Scientist: The surface this nanobody covers on YgiN, a bacterial quinol monooxygenase, is mainly a helix and a neighbouring strand, where hydrophobic side chains lie among charged ones.

The target is MIRVLIERQFVEGMREELERVVREVIQEAVRAPGYLSGEILRDVEDNNHFVVISNWRSLEHWDAWYASDARRRVMACVEPMLQEPEHITVAEPV

The starting binder is EVQLVESGGGLVQPGGSLRLSCAASGFPIGDYFMAWFRQAPGKEREFVAESDYGEKPDYGASVVGRFTMSRDDSKNTVYLQMNSLRAEDTAVYYCAAFLFDLLFGFDLYWGQGTLVTVSS

What holds them together?

Colleague: Every structure and binding change here is a computational prediction, not a measurement. Numbering is sequential along each chain, without an antibody scheme. In the binder's CDR3 loop, Phe98, Phe100 and Phe106 gather around target Ile26, while Leu102 reaches target Arg15, Glu19 and Phe50. In CDR2, Glu50 and Asp58 form salt bridges with target Arg31.

Scientist: Taking that as the working design, do Glu50 to Met, Phe100 to Tyr and Leu108 to Tyr make it bind more or less avidly?

Colleague: Far less avidly, by prediction. No reliable bound arrangement emerges. Methionine cannot keep the salt bridge to target Arg31, and Tyr100 adds a hydroxyl to a ring that had largely hydrophobic partners, so either could contribute.

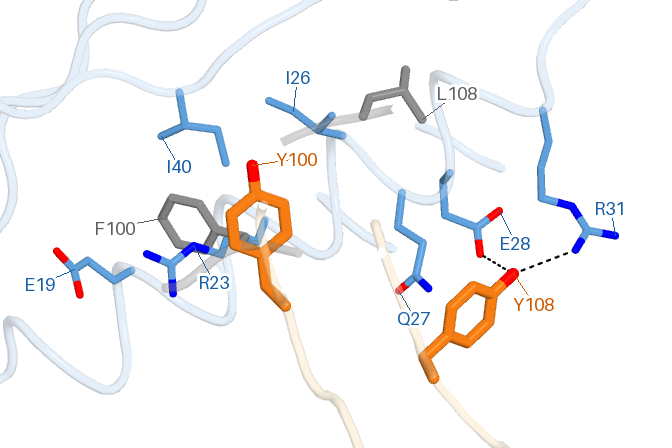
Phe100 to Tyr and Leu108 to Tyr, with old side chains gray, new ones orange, and target residues including Arg23, Ile26 and Ile40 blue. Here and below, any dashes link polar atoms that lie close in one sampled model; some don't hold up in repeat predictions, and the text doesn't count them.

Scientist: Is a variant with Asp58 to Leu and Leu102 to Val predicted to bind more strongly?

Colleague: No, much more weakly, and its placement is uncertain. Leu58 lacks the charge that pairs with target Arg31, and the shorter Val102 may fall short of target Phe50.

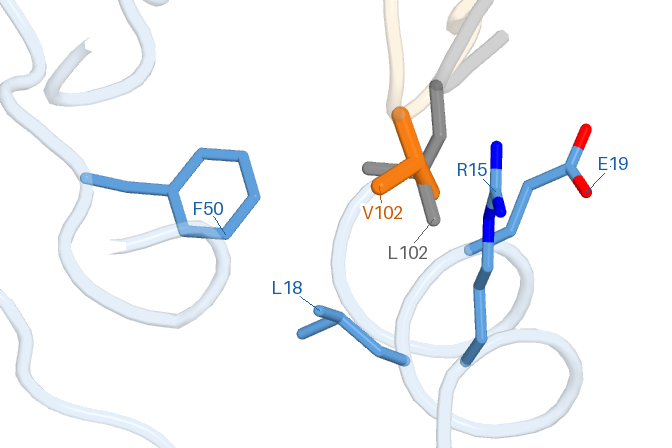
Leu102 to Val, with target Arg15, Glu19 and Phe50.

Scientist: Any binding penalty from Phe100 to Ser, Leu102 to Met and Leu108 to Thr?

Colleague: Yes, a large predicted penalty. There is no dependable structure for this CDR3 variant, but serine probably cannot fill the ring's place against target Val22, Ile26 and Ile40.

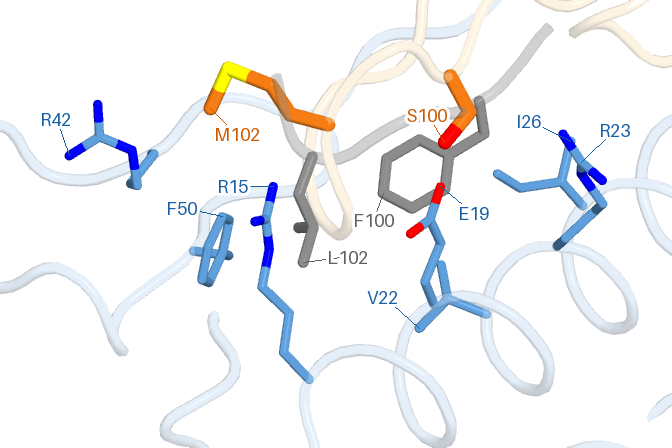
Leu102 to Met and Phe100 to Ser, with target Glu19, Val22 and Ile26.

Scientist: With Phe33 to Thr and Phe98 to Tyr, is binding tighter or looser?

Colleague: Tighter in the model, so this becomes the working design. In CDR1, Thr33 gives up packing against target Arg23 and Gln27. Tyr98 keeps target Ile26 and trades Gln27 for Val30, which binder Trp110 stops touching. These contacts don't clearly explain the gain.

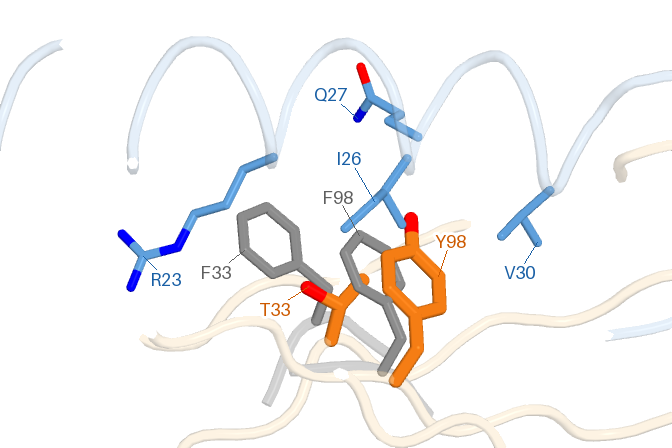
Phe98 to Tyr and Phe33 to Thr, with target Ile26, Gln27 and Val30.

Scientist: Do Tyr98 to Phe, Phe106 to Leu and Leu108 to Ile strengthen predicted binding?

Colleague: No, it appears far weaker. Phe98 leaves target Val30, and Leu106 loses target Gly38, though Ile108 gains packing on target Tyr35. A flat ring may cover the strand at that glycine better than a branched side chain.

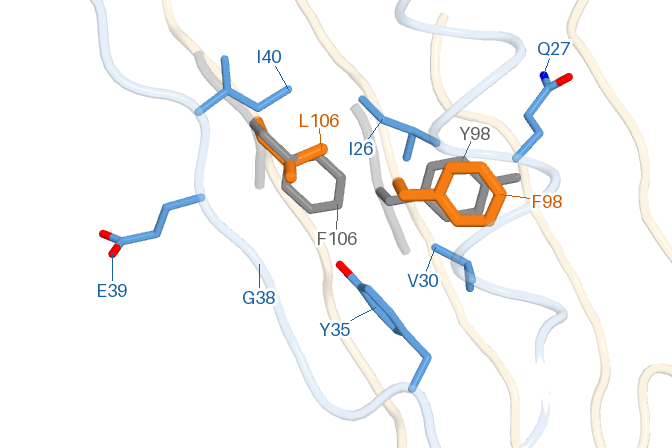
Phe106 to Leu and Tyr98 to Phe, with target Ile26, Val30 and Gly38.

Scientist: Is there a cost to Asp58 to Ser, Leu102 to Pro and Leu103 to Asn?

Colleague: Yes, a heavy computed cost. Ser58 reduces the salt bridge with target Arg31 to a hydrogen bond, and Pro102 loses target Arg15 and Phe50. Its new backbone hydrogen bond to target Arg42, which Asn103 only brushes, apparently cannot compensate.

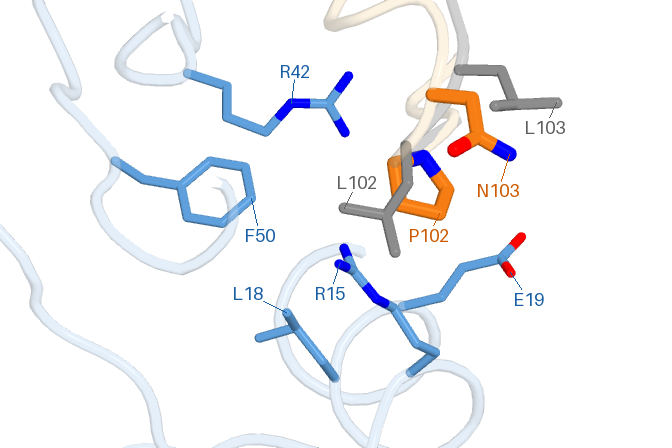
Leu102 to Pro and Leu103 to Asn, with target Arg15, Arg42 and Phe50.

Scientist: Does the step with Asp101 to Ser, Leu102 to Asp and Leu108 to Glu give more or less avid binding?

Colleague: About equally avid, by prediction, so the working design stays. Ser101 removes a negative charge near target Glu19. Asp102 exchanges packing for salt bridges with target Arg15 and Arg42, and Glu108 hydrogen-bonds to target Tyr35 and the Gly38 backbone. The polar gains may offset the lost leucine packing.

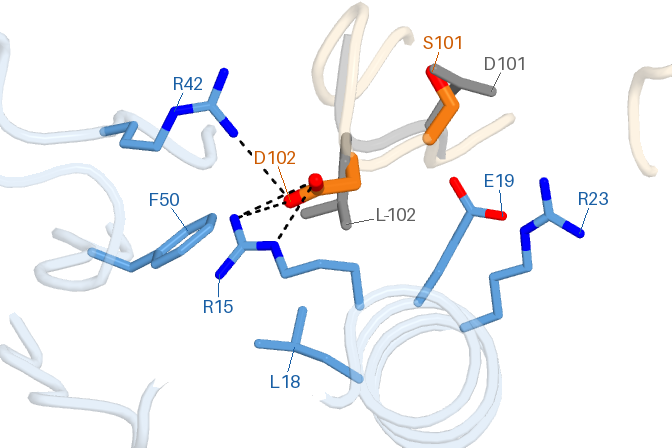
Leu102 to Asp and Asp101 to Ser, with target Arg15, Glu19 and Arg42.

Scientist: Is stronger binding expected from Asp58 to Ser, Phe106 to Tyr and Leu108 to Phe?

Colleague: No, much weaker binding is expected. Tyr106 adds a hydrogen bond to target Tyr35, and Phe108 rests against target Val30 and Tyr35, but Ser58 hardly reaches target Arg31. Losing that salt bridge may outweigh the additions.

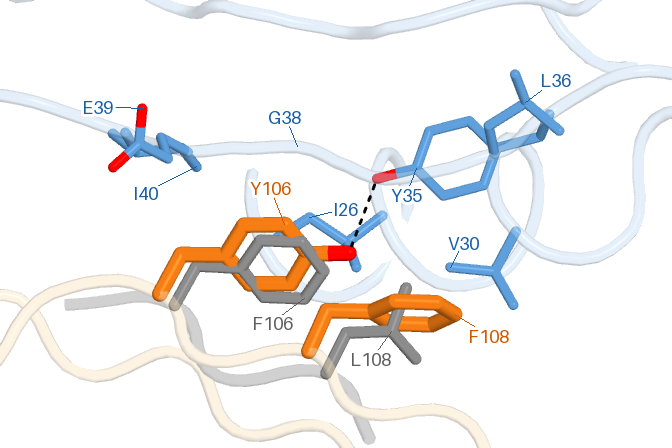
Phe106 to Tyr and Leu108 to Phe, with target Val30, Tyr35 and Gly38.

Scientist: Any penalty from Glu55 to Ser, Asp101 to Thr and Leu103 to Glu?

Colleague: None; it's a predicted bonus, and all three mutations are kept. Binder positions 55 and 103 have no lasting target contact before or after. Thr101 only grazes target Glu19 and Arg23, but replaces an acid close to that glutamate. Less repulsion is a plausible reason, although Ser101, with different companions, brings no net gain.

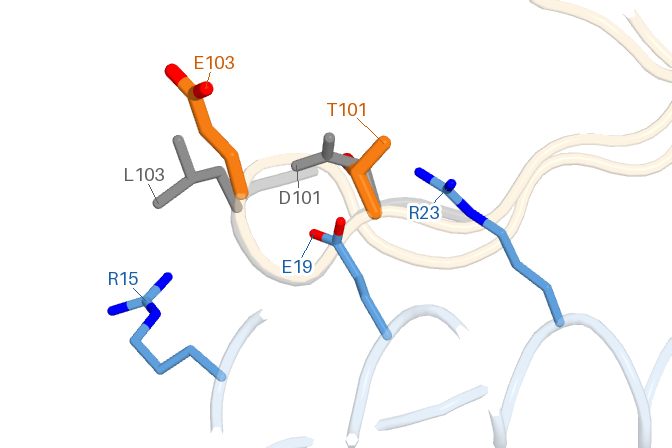
Asp101 to Thr and Leu103 to Glu, with target Arg15, Glu19 and Arg23.

Scientist: Do Tyr98 to Phe, Phe100 to Tyr and Leu102 to Asp raise or lower affinity?

Colleague: They lower modelled affinity sharply. Phe98 keeps the same partners, but Tyr100 leaves target Val22, Ile26 and Ile40 and hydrogen-bonds to target Gln27, perhaps because its hydroxyl needs a polar partner. Asp102 this time has no stable hold on the target.

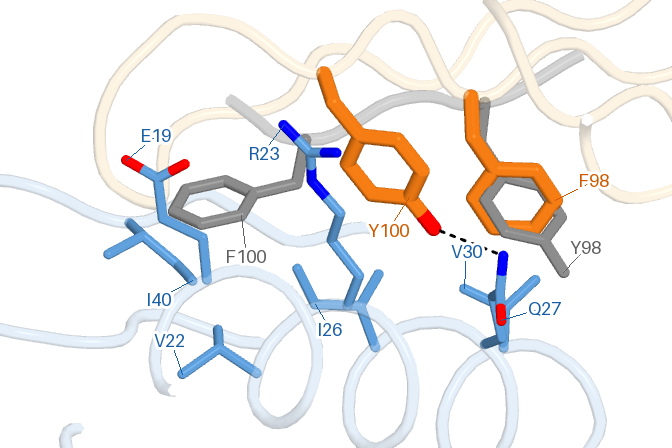
Phe100 to Tyr and Tyr98 to Phe, with target Val22, Ile26 and Gln27.

Scientist: Are Leu99 to Ser, Phe106 to Tyr and Asp107 to Lys predicted to strengthen binding?

Colleague: Yes, it appears stronger, and this becomes the working design. Tyr106 keeps the ring's packing on target Ile26, Gly38 and Ile40, adds Glu39, and hydrogen-bonds to target Tyr35. Ser99 and Lys107 make no persistent contact, while binder Thr33 and Asp52 replace Glu50 in hydrogen-bonding to target Gln27. The hydroxyl may help, but Tyr106 also appears in the losing step with Ser58 and Phe108, so the credit stays with the group.

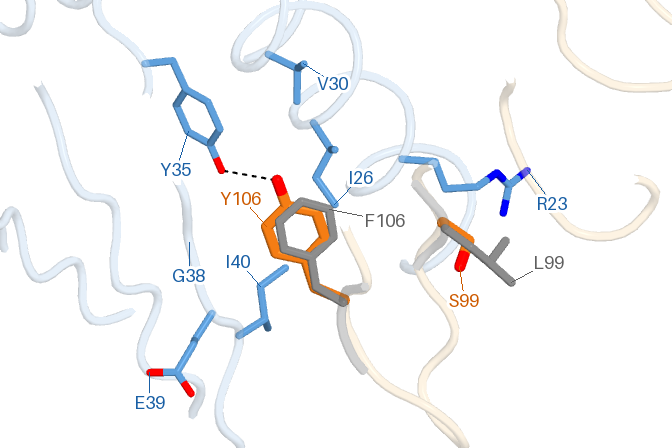
Phe106 to Tyr and Leu99 to Ser, with target Arg23, Tyr35 and Ile40.

Scientist: Do Glu50 to Trp, Asp52 to Ser and Phe100 to Asp carry a penalty?

Colleague: Yes, a severe one in the prediction, with no trustworthy bound structure. Trp50 cannot form the salt bridge to target Arg31, and Asp100 would put a charge on hydrophobic surface near target Glu19. Both are likely unfavorable.

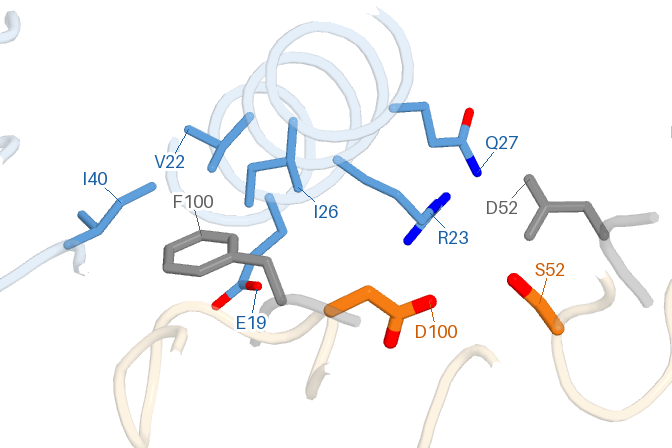
Phe100 to Asp and Asp52 to Ser, with target Glu19, Ile26 and Gln27.

Scientist: Is binding more or less avid with Thr33 to Leu, Phe100 to Trp and Glu103 to Asp?

Colleague: Far less avid, as computed. Trp100 keeps the old partners and adds target Leu18, while Asp103 remains marginal. However, Leu33 cannot hydrogen-bond to target Gln27, and binder Asp52 loses its bond there too. Binder Tyr98 also leaves target Val30, so the larger ring may displace its neighbours.

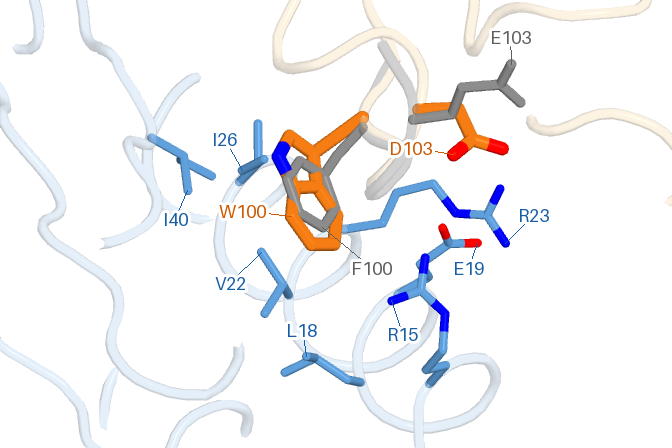
Phe100 to Trp and Glu103 to Asp, with target Leu18, Glu19 and Val22.

Scientist: Would Thr33 to Gln, Tyr106 to Leu and Leu108 to Ala give stronger binding?

Colleague: No, it is predicted to be weaker. Gln33 loses the hydrogen bond to target Gln27, and Ala108 loses leucine's faint contacts. Leu106 retains target Ile26 and Gly38 but not Tyr35, Glu39 or Ile40, again suggesting that a ring suits this strand.

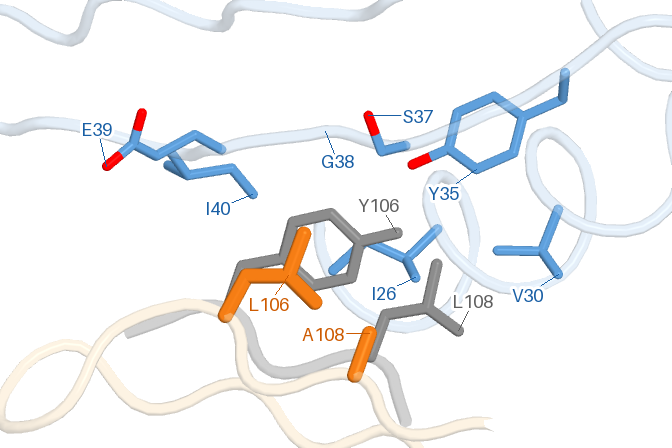
Tyr106 to Leu and Leu108 to Ala, with target Tyr35, Gly38 and Ile40.

Scientist: Any cost from Glu50 to Asp, Asp58 to Glu and Leu102 to Pro?

Colleague: Yes, a large modelled cost. Both acids still pair with target Arg31, but Pro102 loses target Arg15 and Phe50 and, lacking a backbone NH, the hydrogen bond to target Glu19. That may be the damage, though hydrogen bonding to target Gln27 also shifts from binder Thr33 and Asp52 to Asp50.

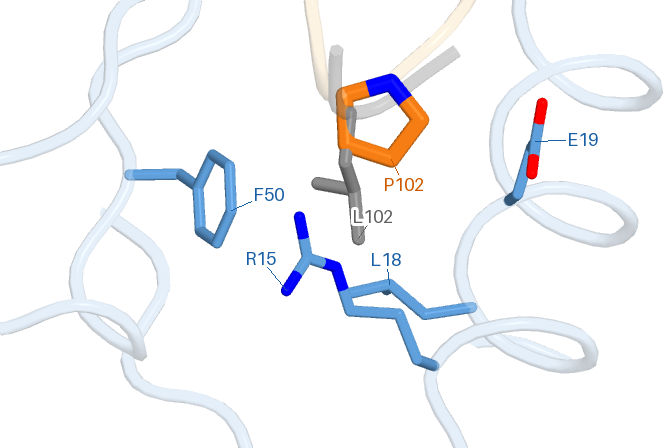
Leu102 to Pro, with target Arg15, Glu19 and Phe50.

Scientist: Do Asp52 to Asn, Tyr98 to Trp and Phe100 to Ser tighten or loosen binding?

Colleague: They loosen it greatly, by prediction. Asn52 and Trp98 preserve their predecessors' contacts, whereas Ser100 keeps target Ile26 but loses Glu19, Val22 and Ile40. The missing ring is the likeliest cause.

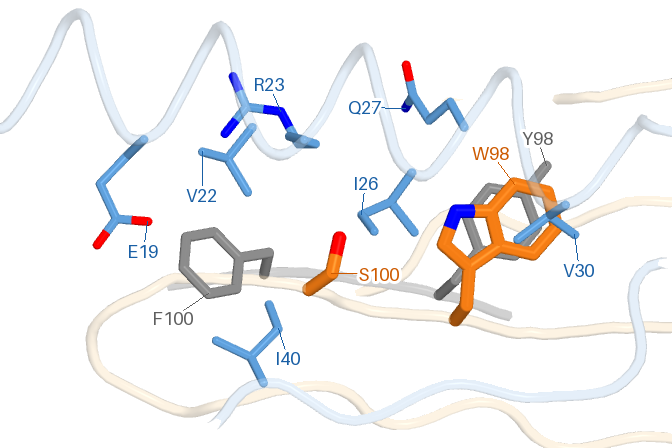
Phe100 to Ser and Tyr98 to Trp, with target Val22, Ile26 and Val30.

Scientist: Is a variant with Tyr98 to Arg, Phe100 to Tyr and Tyr106 to Ile expected to bind more strongly?

Colleague: No, far more weakly in the model, and its position on the target is unresolved. Changing these aromatic residues together probably disrupts the packing across helix and strand.

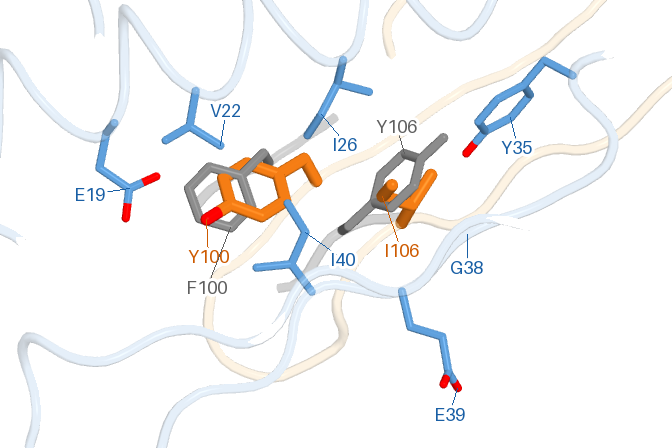
Phe100 to Tyr and Tyr106 to Ile, with target Ile26, Tyr35 and Ile40.

Scientist: Which design comes out best overall?

Colleague: The working design carrying Thr33, Ser55, Tyr98, Ser99, Thr101, Glu103, Tyr106 and Lys107. It is predicted to bind far better than the start, with a confidently modelled interface.

Its sequence is EVQLVESGGGLVQPGGSLRLSCAASGFPIGDYTMAWFRQAPGKEREFVAESDYGSKPDYGASVVGRFTMSRDDSKNTVYLQMNSLRAEDTAVYYCAAYSFTLEFGYKLYWGQGTLVTVSS

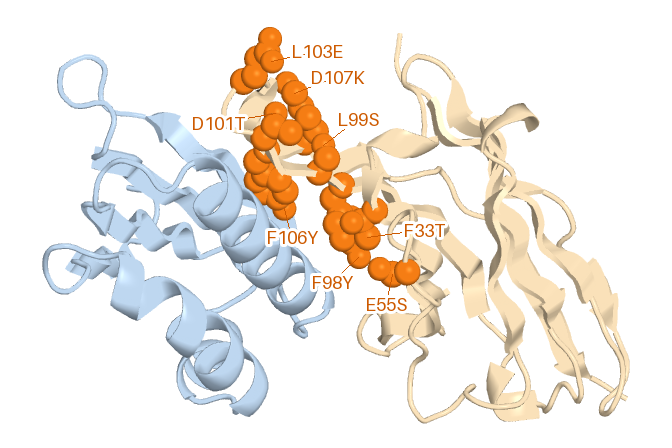
The whole final complex, with the target pale blue, the binder pale orange and side chains that differ from the start as orange spheres.

Scientist: What does this target want from a binder?

Colleague: The predictions favor an aromatic CDR3 with polar contacts around it, though every step combines mutations, so individual roles are inferred. Binder Phe100 covers target Val22, Ile26 and Ile40, binder Tyr98 lies against target Gln27 and Val30, and binder Tyr106 covers the strand while bonding to target Tyr35. Leucine suits binder position 102, offering packing and a backbone hydrogen bond, although aspartate is tolerated in one combination.

Around that core, they favor acids at binder positions 50 and 58 facing target Arg31, hydrogen-bonding side chains at 33 and 52 for target Gln27, and a neutral residue at 101 beside target Glu19. The unchanged framework adds packing on target Val30 and Arg31 and a salt bridge to target Arg57.

They argue against removing the acids that face target Arg31, putting proline at binder position 102, or dropping the ring at 106. Every variant that replaces binder Phe100 fares far worse, even those with tyrosine or tryptophan.